Mutating a minibinder against a Bacillus replication protein

The target is a replication protein from the Bacillus subtilis group, possibly a single domain of it: MWTTNTYEETINIYRDYVEKRLDKVDLDSSLKDILIRIEILKRDFTKRQSNIVLFIYTFSIKIYKEKALIPNMQDFELCGVNKNKIKSELEKLVEMNVIDWDRGSQEFRLKDPQDWDAPHHYGYNENRLQELLKINIADEEESEIKL

The starting binder has 94 residues: GLTIYERVLRDALRQIREVAAHDPRFAFIASSAARLIAARAEERRLGADDEQAVREYVMNTARASMRRLIDSGWLRTSLSDEQFDAVFRVRPVQ

Here is the predicted structure of the unmutated complex.
């Protein structure tokens, strides 16, 4: 093929499509990272439970998949959970409506954080979180914006 | 002095704070979106030094992303539809 502009036209169309699609997906993923971290930090999770939630998130939503496939339950040791504690912590997360665990397929899905039944930490204060959020927005507004 | 992308970001952050002051969680996430989008626009030199085009890109892209987060249940907001639209309304370059 030797039409002078076809190759470059194809590359430019593909680049534009991929860049617009990648920006959309990358942006949403970055915002979800913020949202999931705030949600995990405010909930009364044990350290093991927090690690499990982040582990499932890493192999699912973070890589643009609905479900994490973790066929060998021992692999939760990779997120710092003792083998003897894995099943009980997963069952607690199911009970709190934080995850769906398909025991047959060993697929794990994070449920929407707004539907989680996990209570907030004893010391959690929504008003103080809102003030912290305001402070960090206001400080950047008053400083010179550098990218 | 600020680049065109930094000016667009500054103005976007001010607008988000003005309109969404009563919903600090929304304002924080929307501000984060504006930062990420402006940084990407600068990296790629989108808009070719056309400040109004960059402003349109940042605000429209942020609006779409925030709408998707709300519609998917990832973000709850107390903003009305009219307030939501106002947060991201494209204003003329100053």
């Amino acid at each position: 093929m030797w039409t002078t502009n076809t190759y470059e036209e194809t590359i430019n169309i593909y680049r534009d499509y991929v860049e617009k699609r990648l920006d959309k997906v990358d942006l949403d993923s970055s915002l979800k990272d913020i949202l999931i971290r705030i949600e995990i930090l405010k909930r009364d999770f044990t350290k093991r439970q927090s690690n499990i939630v982040l582990f499932i998130y890493t192999f699912s939503i973070k890589i643009y998949k609905e479900k994490a496939l973790i066929p060998n339950m021992q692999d939760f040791e990779l997120c710092g959970v003792n083998k003897n504690k894995i099943k009980s912590e997963l069952e607690k997360l199911v009970e709190m409506n934080v995850i769906d665990w398909d025991r047959g397929s060993q697929e794990f899905r994070l449920k929407d954080p707004q539907d989680w039944d996990a209570p907030h930490h004893y010391g959690y204060n929504e008003n103080r979180l809102q003030e912290l959020l305001k402070i960090n927005i206001a400080d950047e507004e008053e400083s010179e914006i550098k990218l | 002095g600020l680049t065109i992308y930094e000016r667009v970001l500054r103005d976007a952050l001010r607008q988000i704070r003005e309109v969404a002051a009563h919903d600090p969680r929304f304002a924080f996430i929307a501000s984060s979106a504006a930062r990420l989008i402006a940084a990407r626009a600068e990296e790629r030199r989108l808009g070719a030094d056309d400040e109004q085009a960059v402003r349109e890109y940042v605000m429209n892209t942020a609006r779409a992303s925030m709408r998707r987060l709300i519609d998917s249940g990832w973000l709850r907001t107390s903003l009305s539809d009219e307030q939501f639209d106002a947060v991201f309304r494209v204003r003329p370059v100053q």

The site has two main parts. One is a helical face where the target's L27, L31, I34 and L35 run beside the charged D23, D28 and K32, and it meets the binder's second and third helices and the loop after them. The other stretches from the target's Q130 through K134 and I137 to its C-terminal L147, and meets the binder's first and second helices. All structures and changes in binding described here are predicted, not measured.

Honestly, the M66G mutant looks like a big step backward in predicted binding. M66, in the binder's third helix, only grazes the target's L31, yet with glycine there is no reliable bound pose. So slight a contact hardly explains that. Glycine may weaken the helix or leave a hole in the binder's own packing.

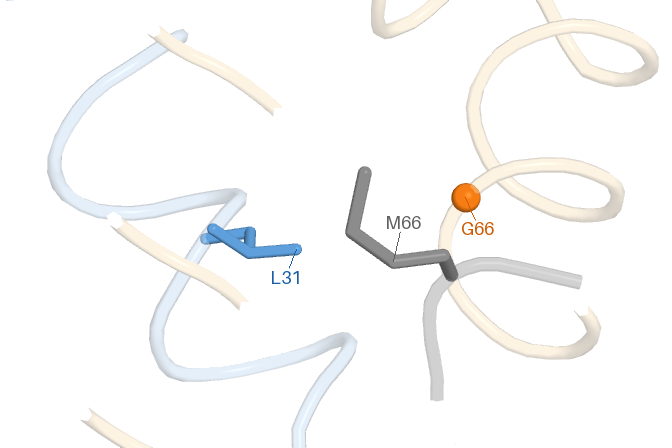
M66G beside the target's L31, with the old side chain gray, the new one orange and target residues blue. In every panel, a dashed line is a polar contact in that particular model; the text goes by what most predictions agree on, which may be fewer bonds.

The A21L variant's predicted affinity is higher than that of the running best. Alanine, in the loop between the binder's first two helices, scarcely reaches the target's K134, whereas leucine lies against both K134 and I137. A lysine's stem is hydrocarbon, so the longer side chain probably gains useful nonpolar surface. A21L is carried forward.

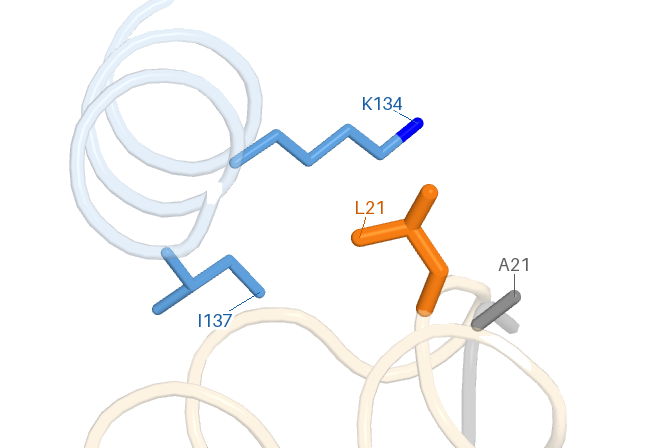
A21L with the target's K134 and I137.

Here is the call for E6M+L13N+R17W: predicted binding is sharply down. All three sit in the binder's first helix. E6 had a salt bridge to the target's K146 and a hydrogen bond to the L147 backbone, L13 brushed I145, and R17 lay along I137 and A138 while pairing with D139. The mutant has no convincing pose. Losing the charge pairs could matter, but the blame cannot be divided.

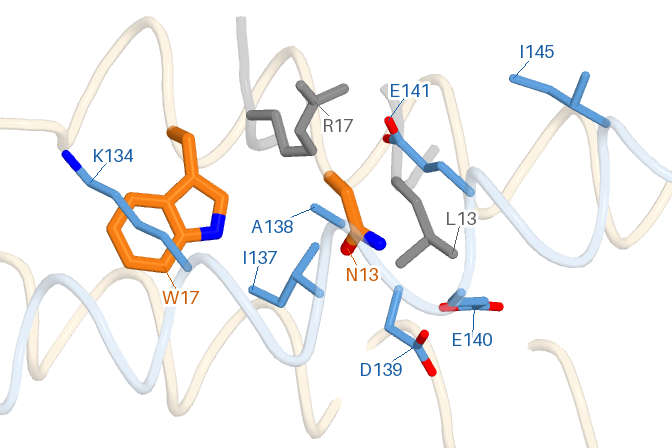
R17W and L13N near the target's I137, A138, D139 and I145.

The R17F mutant looks like a major setback in the prediction. Phenylalanine keeps the contact with the target's I137 but gives up A138 and the salt bridge to D139. Farther away, the binder's L2 lets go of the target's E142, and its E6 of K146. A rigid ring may be a poor substitute for a flexible, charged side chain beside this acidic stretch.

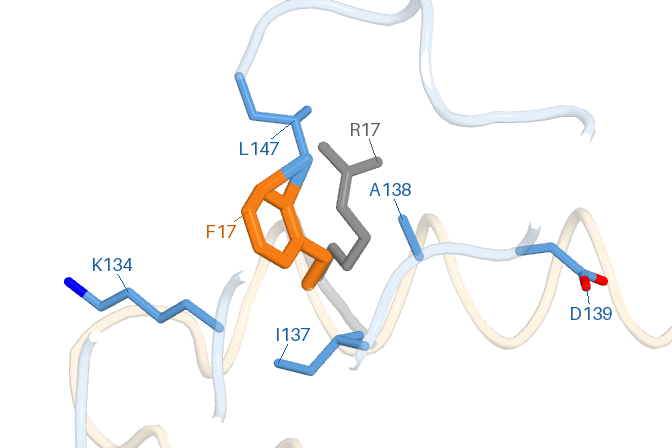
R17F with the target's I137, A138 and D139.

Seemingly, R17F+R25L+L36Q has a higher predicted affinity than the running best. F17 touches the target's I137 and I145, and the binder's L2 and E6 suffer the same losses as before. In the second helix, R25 had paired with the target's E126 but sat near the like-charged K42, and leucine instead settles against the target's L35 and L133. Q36 keeps its predecessor's contact with the target's L27 and adds a hydrogen bond to S30. The binder's R35 also gains a hydrogen bond to the target's I137 backbone. Since R17F alone did badly, the benefit probably comes from one or both of the other mutations. All three are carried forward.

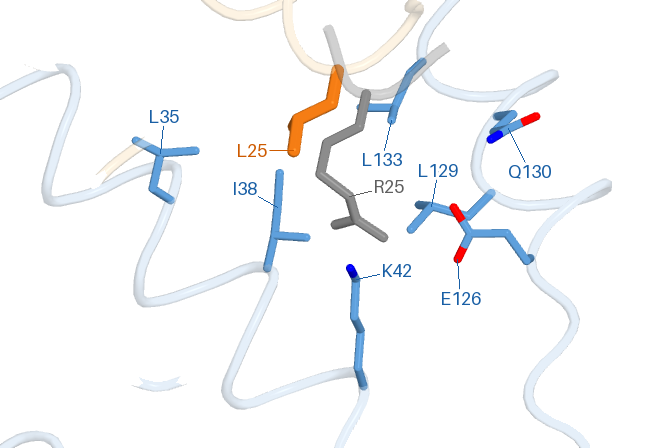
R25L among the target's L35, K42, E126 and L133.

For R40K, predicted binding is about flat. Arginine, in the binder's second helix, forms salt bridges with the target's D23 and D26, while lysine simply rests against D23. Small contacts come and go elsewhere, including a new hydrogen bond from the binder's R44 to the target's E19 backbone. Either the bridges contribute little or these shifts compensate. The running best keeps R40.

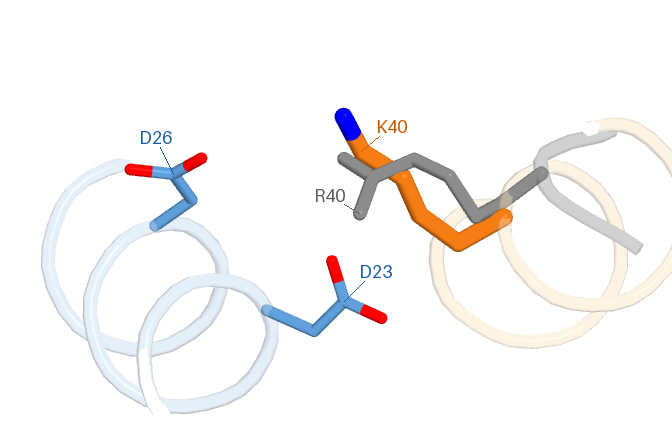
R40K with the target's D23 and D26.

The L21F mutant looks like a step backward in modelled binding. Leucine sits snugly on the target's K134, but the larger phenylalanine hardly meets it. With alanine also inferior, this loop position seems to reward a side chain that fits along the lysine, and extra bulk is no substitute.

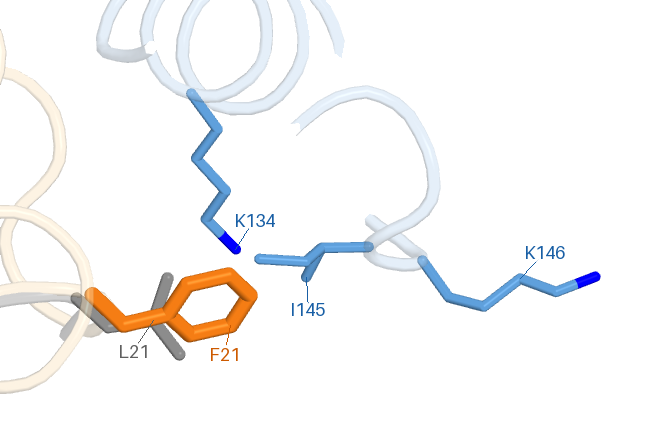
L21F beside the target's K134.

The L69K variant's computed affinity is far lower than that of the running best. L69, in the binder's third helix, lies on the target's L31 and K32, and with lysine no dependable pose emerges. The likely trouble is a positive charge pushed against a hydrophobic surface and next to another lysine.

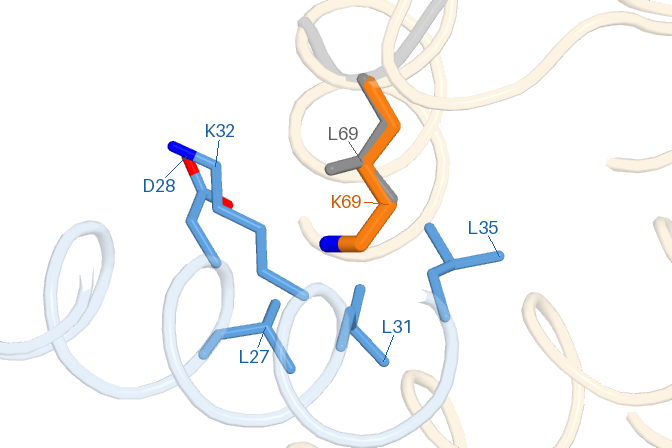
L69K laid onto the earlier design's pose, near the target's L31, K32 and L35.

For P24N, the call is that predicted binding is down a long way. Proline, at the start of the binder's second helix, rests on the target's Q130 and K134. Asparagine keeps both contacts and even adds a hydrogen bond to the Q130 backbone, but the binder's L21 comes off K134. The local contacts do not account for so large a drop. Proline's rigidity may hold the preceding loop in place.

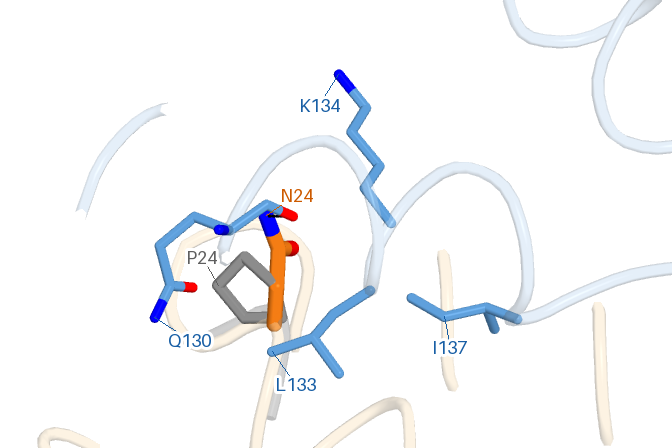
P24N with the target's Q130, L133 and K134.

Honestly, R10E+S65T+L69H looks like a large predicted loss. R10, in the binder's first helix, had no persistent target contact. In the third helix, S65 touched the target's L27 and hydrogen bonded to D28, while L69 covered L31 and K32. The mutant finds no trustworthy pose. Another polar replacement for L69 is a natural suspect, though the other mutations may contribute.

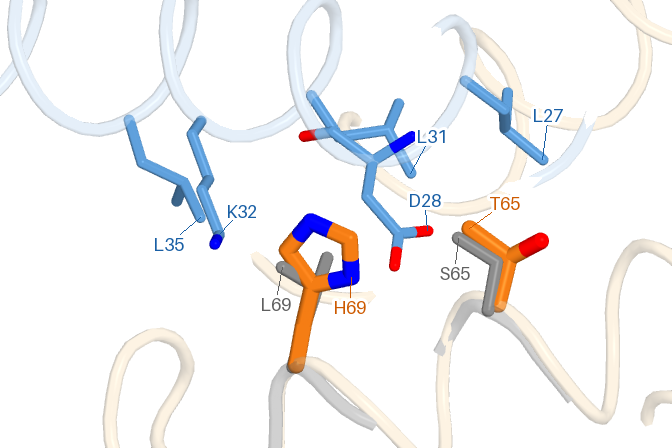
L69H and S65T laid onto the earlier design's pose, near the target's L27, D28, L31 and K32.

Seemingly, the Q36A variant's predicted affinity falls below that of the running best. Glutamine lies against the target's L27 and hydrogen bonds to S30, whereas alanine loses the bond and only skims L27. This spot apparently suits a side chain with both a nonpolar stem and a polar tip, though the mutant cannot say which matters more.

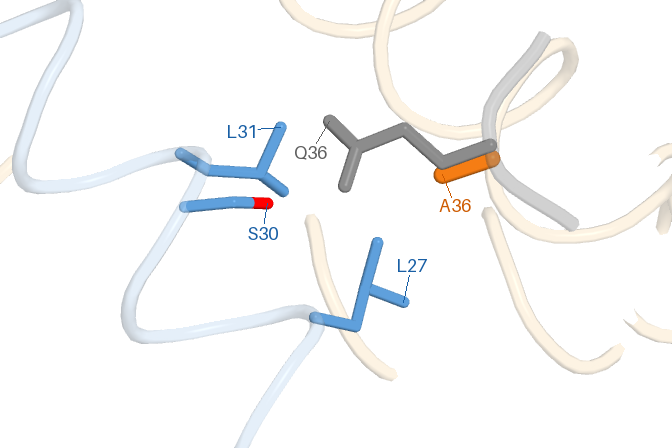
Q36A with the target's L27 and S30.

Here is the call for L75E: computed binding is steeply down. L75, in the loop after the binder's third helix, sits against the target's L35, and glutamate leaves the complex without a credible pose. Burying a carboxylate against leucine would mean shedding water with no polar partner in return, which probably explains the result.

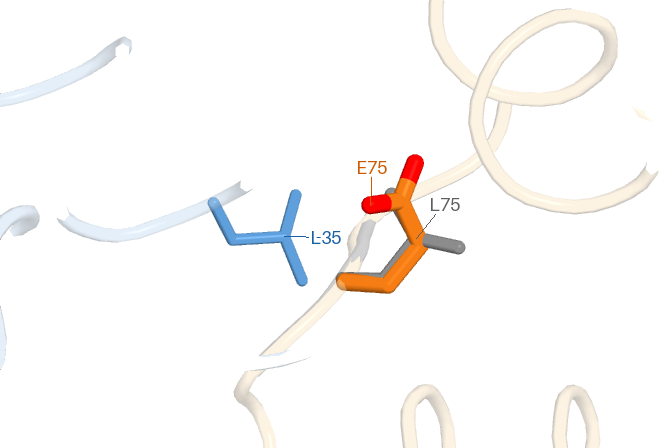
L75E laid onto the earlier design's pose, beside the target's L35.

The F17D+L21I+L69A mutant looks like a severe setback in the prediction. F17 had covered the target's I137 and I145, the binder's L21 had met the target's K134, and L69 had met L31 and K32. No pose can be trusted afterward. Adding a charge, changing a branch point and shortening a side chain could each spoil nonpolar packing, and their effects cannot be separated here.

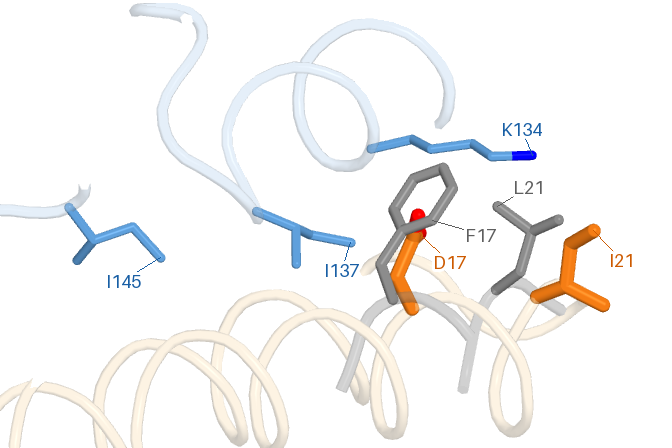
F17D and L21I with the target's K134, I137 and I145.

The R76E variant's expected affinity is lower than that of the running best. R76, next to L75 in the binder's loop, both leans on the target's Q114 and hydrogen bonds to it. Glutamate keeps a hydrogen bond but loses the packing, so arginine's long stem may be the useful part, although the reversed charge could also count.

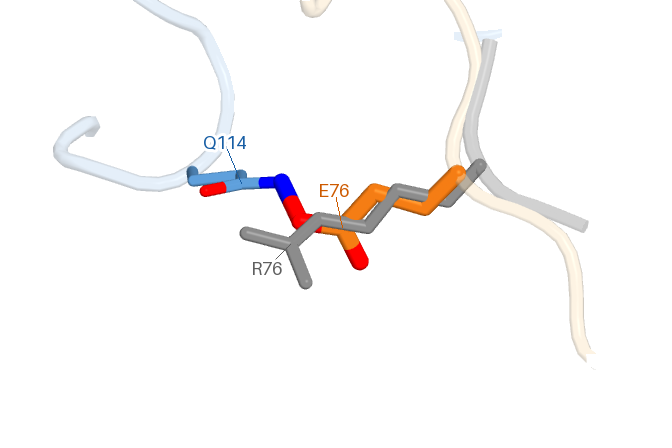
R76E beside the target's Q114.

For W74V, predicted binding is heavily down. From that same binder loop, tryptophan spans the target's K32, L35 and I61. Valine still touches K32 and L35 but no longer reaches I61. Hydrophobic character alone seems insufficient here, and the breadth of the indole ring is probably what fills the space.

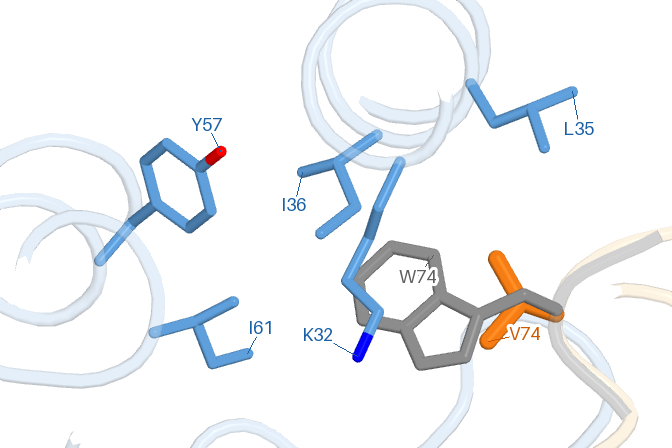
W74V among the target's K32, L35 and I61.

Honestly, the L25I mutant looks like a big step backward in modelled binding. Leucine bridges the target's L35 and L133, while isoleucine leaves both for I38, and the whole pose shifts. The binder's W74 loses the target's L35 and its F28 loses N136, despite some new contacts along the first helix. The two side chains are isomers, so branching next to the backbone is the likely problem.

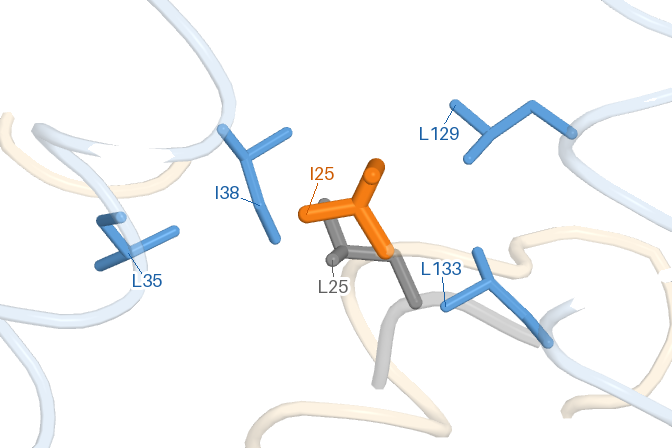
L25I among the target's L35, I38 and L133.

The M66F variant's predicted affinity is much lower than that of the running best. Like methionine, phenylalanine makes only a glancing contact with the target's L31, but the pose moves. The binder's R35 loses its bonds to the target's I137 backbone and D139, and its R68 comes away from K24. Since glycine also fared badly, methionine's size and flexibility may support the binder's own shape.

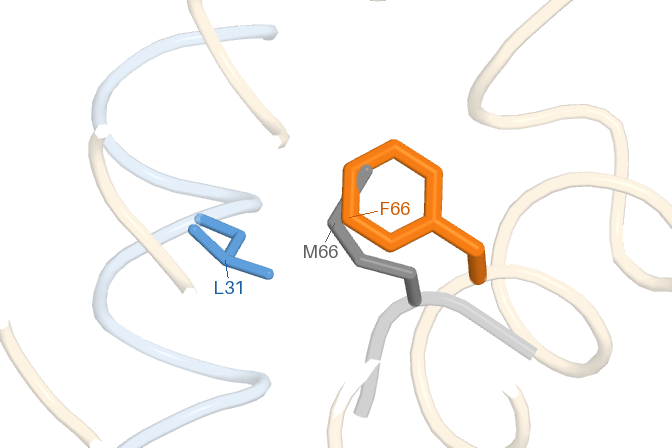
M66F beside the target's L31.

Here is the call for F17R: predicted binding is up. The restored arginine keeps the target's I137 and gives up I145, and the binder's R35 loses its bonds to I137 and D139. Meanwhile the binder's N-terminal end engages, with the G1 backbone hydrogen bonding to the target's K146, L2 regaining E142 and E6 meeting I145. Arginine's earlier salt bridge to D139 does not return, so it cannot be the explanation. In both comparisons with phenylalanine, arginine goes with a better seated N-terminus, suggesting an indirect effect. F17R is kept.

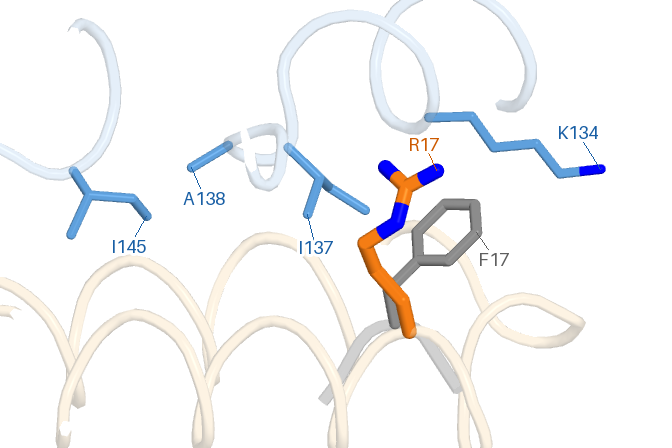
F17R with the target's K134, I137, A138 and I145.

That makes the best design A21L+R25L+L36Q relative to the start, with a confidently modelled interface and far better predicted binding: GLTIYERVLRDALRQIREVALHDPLFAFIASSAARQIAARAEERRLGADDEQAVREYVMNTARASMRRLIDSGWLRTSLSDEQFDAVFRVRPVQ

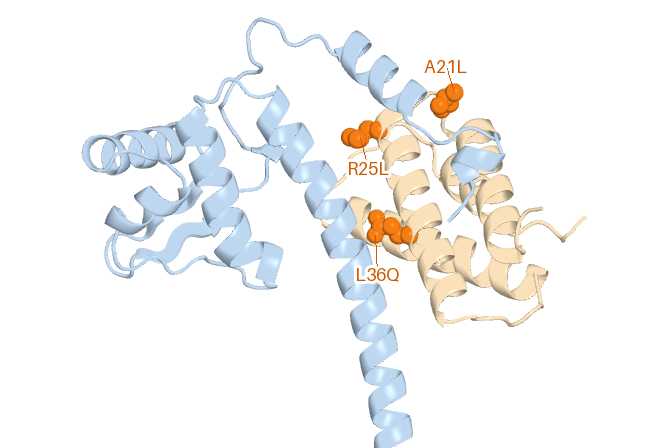
The whole final complex, with the target pale blue, the binder pale orange and the side chains that differ from the start as orange spheres.

Above all, the predictions favor well-fitted nonpolar side chains over the target's L31, L35 and L133. On the binder, that means leucine at 25, 69 and 75 and a broad tryptophan at 74, with F28 and I29 also in contact but untested. Near the target's K134, they favor the binder's leucine at 21 and proline at 24, and methionine at 66 appears to provide support from behind.

Around that center, the predictions favor long side chains with polar ends: glutamine at 36 for the target's L27 and S30, arginine at 17 beside I137, and arginine at 76 for Q114. Position 40 accepts either arginine or lysine. They disfavor charges on the hydrophobic patch, phenylalanine at 17, 21 or 66, isoleucine at 25, and trimming 36, 66 or 74 to something small.